# Mutating a minibinder against a MobA-like protein

A proline on the target's surface sits amid leucine and tryptophan side chains from the starting design, a 63-residue minibinder. That target is the MobA-like NTP transferase domain-containing protein of an Acetobacteraceae bacterium. Nothing here is measured in the laboratory: structures and binding effects alike are computed.

Target sequence: MTKFNNSNIITLHIALAVLGAGYGRRFSESKDKLGALLDGKPVAHHVLDIVKDFSWAQKILVCRRSSLWAGRYQQENFEICYNDNPVGGMLSSLRKAVLSAHPEITHLFICLADMPFISQAHLKKILKAFDGKKTIATQSENYKGPPAIFALKDLQKLPETGEGGARSLRDNAFFVQCSPELIRDIDRKEDL

Starting binder: MDFDFSNEADFKEFLWMFLAAVLFFGGPDDDFSDDSFRRFMRDEGVDPDDQARLLEFYQRWKQ

The predicted pose of the binder on its target:
Amino acid sequence: MTKFNNSNIITLHIALAVLGAGYGRRFSESKDKLGALLDGKPVAHHVLDIVKDFSWAQKILVCRRSSLWAGRYQQENFEICYNDNPVGGMLSSLRKAVLSAHPEITHLFICLADMPFISQAHLKKILKAFDGKKTIATQSENYKGPPAIFALKDLQKLPETGEGGARSLRDNAFFVQCSPELIRDIDRKEDL
Amino acid sequence: MDFDFSNEADFKEFLWMFLAAVLFFGGPDDDFSDDSFRRFMRDEGVDPDDQARLLEFYQRWKQ
């Protein structure tokens, strides 16, 4: 999505990254959870069907080589980035997405493939709150995280900001509220 | 992740992950303290022999 401000021309090139390689937390993932059927289609395809109606300057899927469901993402012109590393989970997948961003990308919009209940309305709220500068993320009760949009340069330079800079990035983030159901993840068969 | 923690570049990649975790999942107990960094190292399975060296790099980074 490209956004212009007439008083200052700010060209925003937003890359979408869908993280589908499993870890971002301490929890082990069950086998095949993203390929398991929810309402007749793989869990990971629910997120795809939501995000494909938006316009993105680049589309990235981070997944495992064993992710058979990823073929549909490729058909929707996602660049496939493999992360089979069990250490770091979502954080290592996010790092790979940052490294895969094309030179013209200014911002990275992050979605998780294991959250099939996220809505287009919620993504629109994030994009409407986005000002080109602040991190905009999702909050629901104790949850903070994706869907979120970050300035790519902030993610690229985290170690160089020092503790004060990193603290400022966190403290200046804006959170869009949603019901817990929208960010409910699929970790077990019972969650389907 | 195959880290050589005698290498400052590998420390920076590990530090990146810690800072991103605090940014993304910042609850009341997730901060920039040494104790939070120690918990992160344990949770990520860092070898105990490497943890002391990583903490020294982290403490210098905070200065």

Each mutant is built from and compared with the best binder so far, called the reference.

## 1. A20R

Binder A20, in helix 1, just brushes target L91 and L158, so what happens if it becomes arginine? Computed binding goes down sharply, and no reliable pose emerges. A long, charged side chain probably cannot fit beside these leucines.

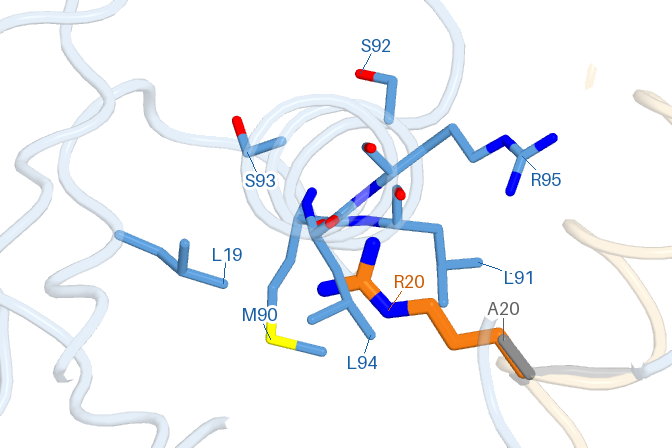
A20R is overlaid on the earlier pose near target M90, L91 and L94, with the old side chain gray, the new one orange and target residues blue. Dashes in these pictures mark polar contacts in a single prediction; the discussion ignores those that don't recur across predictions.

## 2. L15M and V22L

In helix 1, L15 rests on target P159, while V22 grazes target R170. What do methionine and leucine do in their places? The ranking hardly moves. M15 keeps the proline contact and L22 remains peripheral, suggesting that both sites tolerate a similar hydrophobic residue.

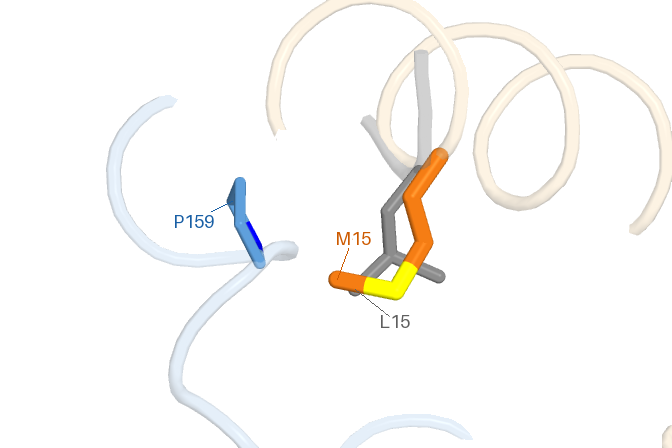
L15M is shown beside target P159.

## 3. M1H and D30W

Two loop residues change: M1 lies against target V87, and the backbone of D30 hydrogen-bonds to target R170. Do rings at these positions matter? The mutant is predicted to bind about as well as the reference. H1 only skims V87, while W30 keeps the hydrogen bond, which needs no particular side chain.

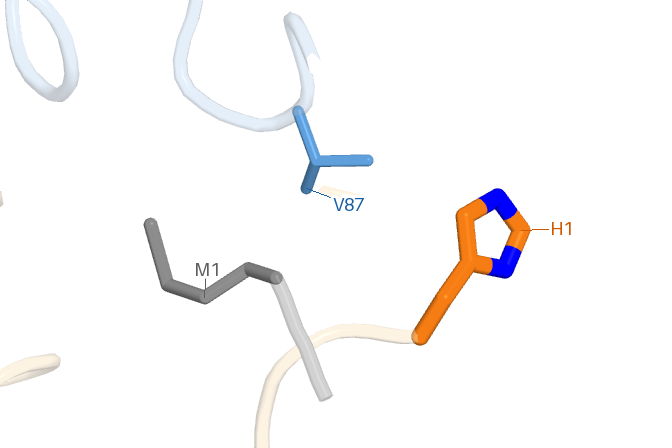
M1H appears near target V87, with the old binder overlaid on the new pose.

## 4. F32Y and E44K

Loop residue F32 covers target E163, A166, R167 and R170, and E44 in helix 2 hydrogen-bonds to the backbone of target G88. How do an added hydroxyl and a reversed charge fare? The pair ranks worse, and its placement is uncertain. The hydroxyl may fit poorly, or lysine may lose the hydrogen bond; the effects cannot be separated.

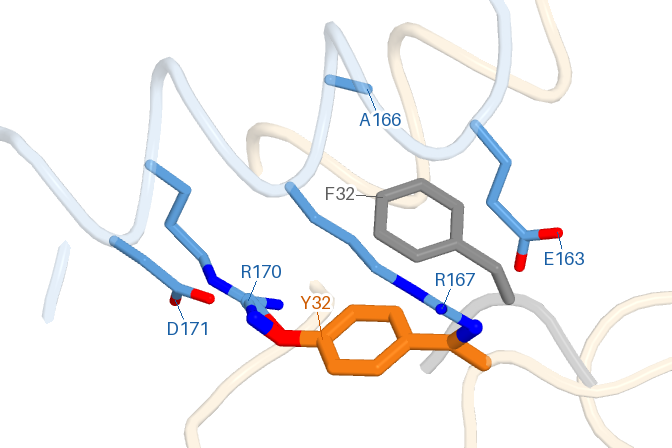
F32Y is shown with target E163, A166, R167 and R170.

## 5. L15Q and F24Y

What if L15, on target P159, and its helix 1 companion F24, on target F150, both gain polar groups? This mutant is expected to be a much weaker binder, and it has no dependable pose. Either mutation could bury a polar group without a hydrogen-bond partner.

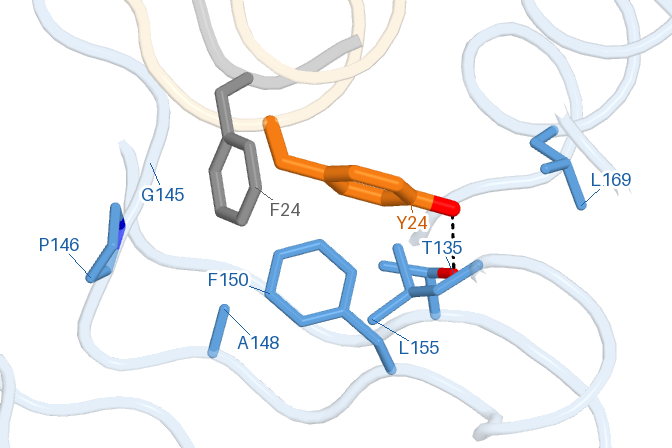
F24Y is shown with target P146, F150 and L169.

## 6. V22Q and G26P

V22 scarcely reaches target R170, and G26, in the following loop, scarcely reaches target K144. What comes of glutamine and proline here? Computed binding goes up, and this mutant becomes the reference. Q22 stays peripheral, but P26 settles against K144 and R170, and binder F24 adds target I110. Proline plausibly supplies contact surface and stiffens the loop, although this pair alone cannot assign credit.

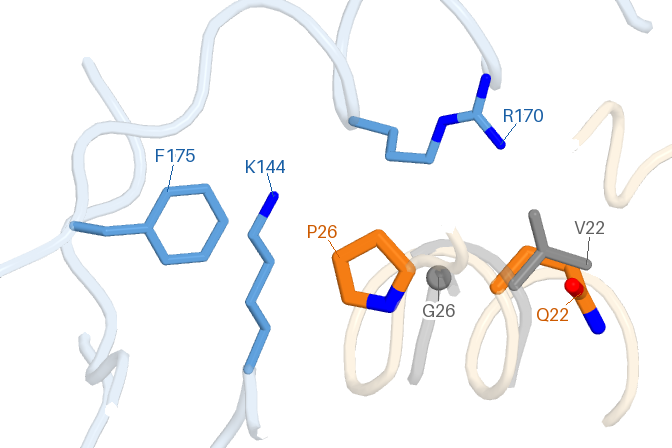
G26P and V22Q appear with target K144, R170 and F175.

## 7. F24M

F24 now sits among target L94, I110, P146 and F150. How does methionine compare with the ring? It is superior by the score and is carried forward. M24 keeps P146 and F150 and trades the others for target M90, while binder P26 gains target F175. A flexible hydrophobic chain may let this region seat more comfortably.

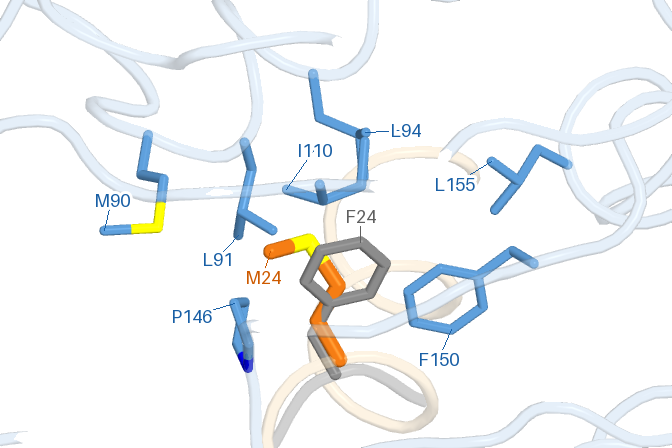
F24M is shown among target M90, L94, I110, P146 and F150.

## 8. A21I and M24E

In helix 1, A21 meets target L91, and M24 meets target M90, P146 and F150. What follows from enlarging one and charging the other? The mutant ranks far worse and cannot be placed with confidence. Burying glutamate in a hydrophobic pocket is probably costly, and isoleucine may also crowd L91.

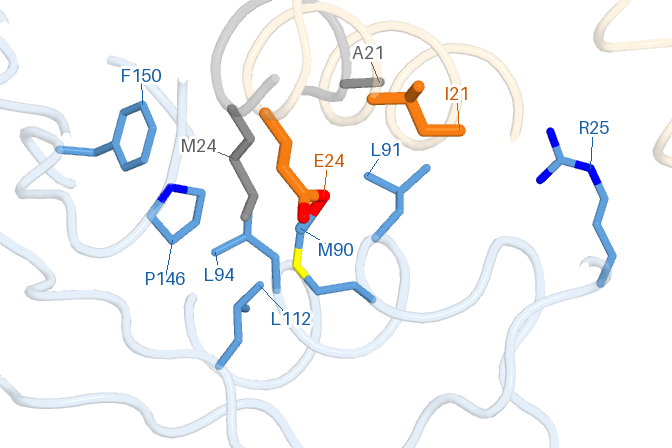
M24E and A21I appear with target M90, L91, P146 and F150.

## 9. E13R and F32L

E13, in helix 1, forms a salt bridge with target R95, and F32 still covers target E163, A166, R167 and R170. Do arginine and leucine shift the balance? Computed binding is essentially unchanged. The salt bridge disappears and L32 keeps only A166 and R167, so neither bridge nor ring seems essential.

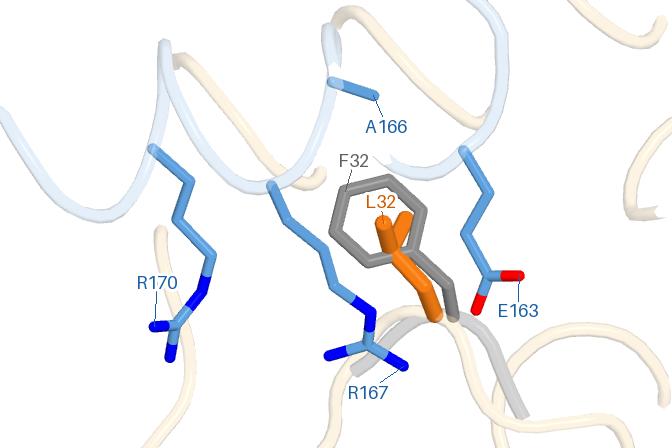
F32L is shown with target E163, A166, R167 and R170.

## 10. P26S

P26 leans on target K144, R170 and F175, so how does serine behave there? The mutant is predicted to bind worse. S26 merely brushes target M90, and binder F25 moves onto the proline's former partners, abandoning target M90, G145 and P146. This supports the idea that proline organizes the loop.

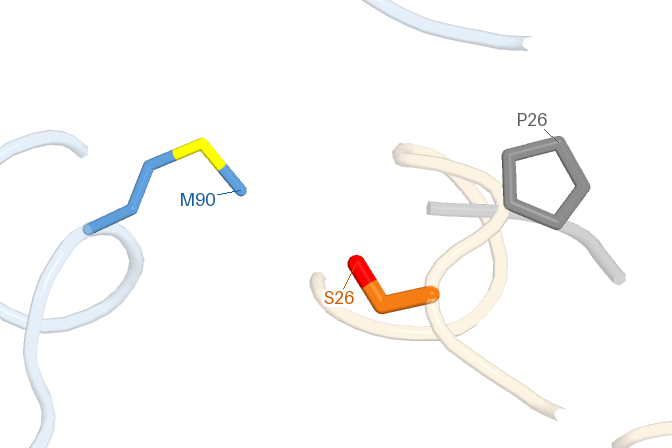
P26S appears near target M90, with the old binder overlaid on the new pose.

## 11. M17L and D31G

M17, in helix 1, touches target G88, while loop residue D31 grazes target R170. What is the effect of leucine and glycine? The result is expected to be a stronger binder and takes over as the reference. L17 lies against target L91 and S92, while G31 remains marginal. Leucine may improve hydrophobic packing, or glycine may relax the loop.

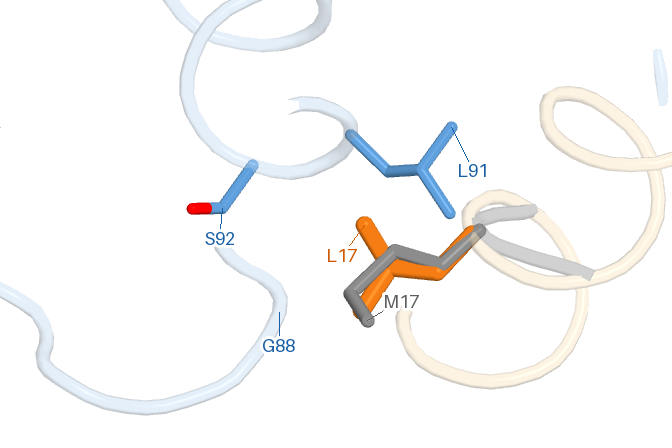
M17L is shown with target G88, L91 and S92.

## 12. L23I and M24A

Late in helix 1, L23 contacts target L158 and L169, and M24 contacts target M90, P146 and F150. What if the first is reshaped and the second shortened? The mutant ranks about level with the reference and is not kept. A24 only skims the pocket, but I23 adds target F150 and A166, perhaps compensating.

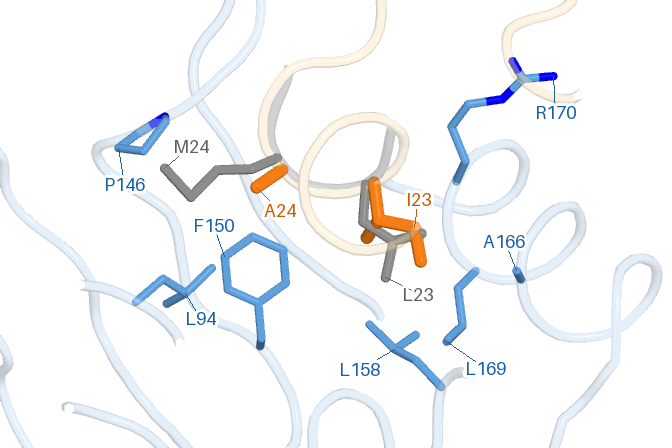
L23I and M24A appear with target P146, F150, L158, A166 and L169.

## 13. M1Y and A21V

With M1 on target V87 and A21 on target L91, how do bulkier replacements fare? They are far inferior by the score. Both keep their partners, so the contacts do not explain the drop. Crowding at position 21 is a possibility that also fits mutant 8, but neither mutant isolates it.

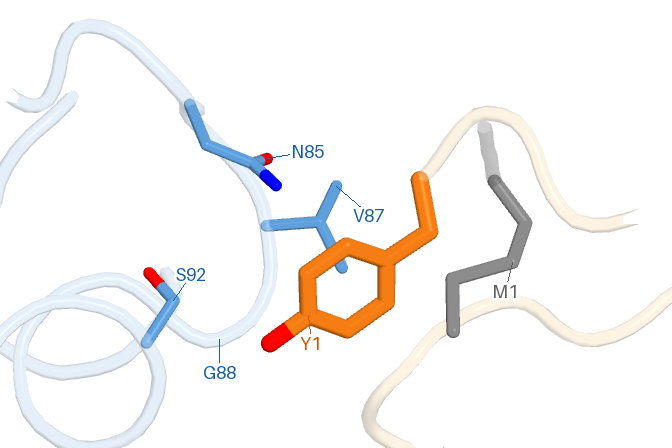
M1Y appears near target N85, V87 and G88, with the old binder overlaid on the new pose.

## 14. L15K

What happens when L15, still on target P159, changes alone to lysine? Computed binding goes down steeply. K15 finds no lasting partner, and binder P26, F32 and F40 also lose contacts. The proline ring seems to prefer a nonpolar neighbor, consistent with the earlier methionine and glutamine mutants.

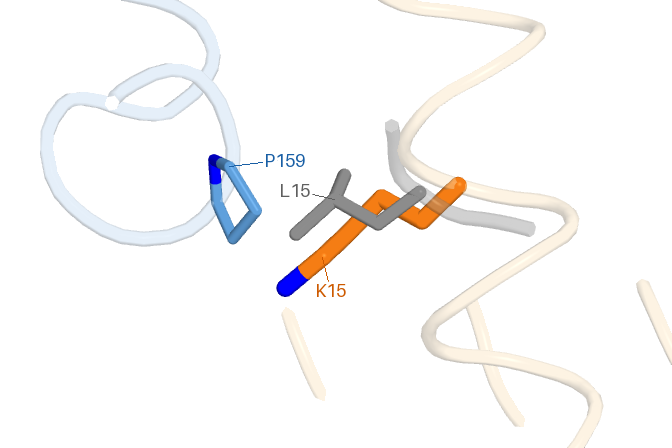
L15K is shown beside target P159.

## 15. D43R and E44N

In helix 2, D43 has no regular target contact, and E44 hydrogen-bonds to the backbone of target G88. Does replacing both acids matter? The ranking stays about the same, so the reference stands. R43 remains unengaged and N44 only brushes target V87 and G88, suggesting that the hydrogen bond is dispensable and that its loss alone does not explain mutant 4.

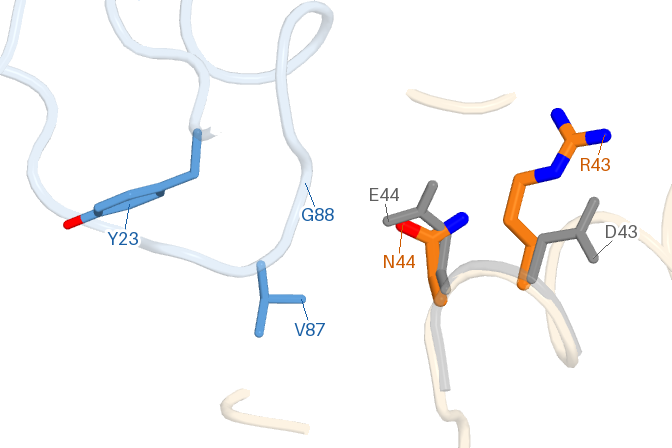
E44N and D43R appear with target Y23, V87 and G88.

## What this target wants

The best design is mutant 11, which carries M17L, V22Q, F24M, G26P and D31G. It ranks far better than the start and has a confidently predicted interface.

Final binder: MDFDFSNEADFKEFLWLFLAAQLMFPGPDDGFSDDSFRRFMRDEGVDPDDQARLLEFYQRWKQ

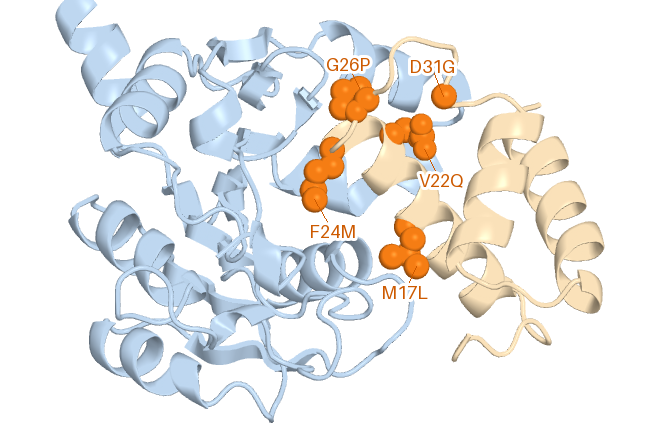
The final complex shows the target in pale blue and the binder in pale orange, with mutated side chains as orange spheres.

The predictions favor a hydrophobic face on binder helix 1. That means leucine or methionine at 15 against target P159, leucine at 17 (introduced together with G31) near target L91, and leucine or isoleucine at 23 against target L158 and L169. At 24, methionine outranks phenylalanine beside target M90, P146 and F150, while alanine is tolerated alongside I23. In the loop, proline is favored at 26. Binder W16, F25 and W61 also make broad modelled contacts, though none is tested by mutation.

The predictions argue against positive charge at 15 or a large charged residue at 20. Less certainly, because the evidence comes from paired mutations, they disfavor branched residues at 21 and polar groups at 24. The polar contacts of binder E13 and E44 appear more negotiable than the fit of the hydrophobic face.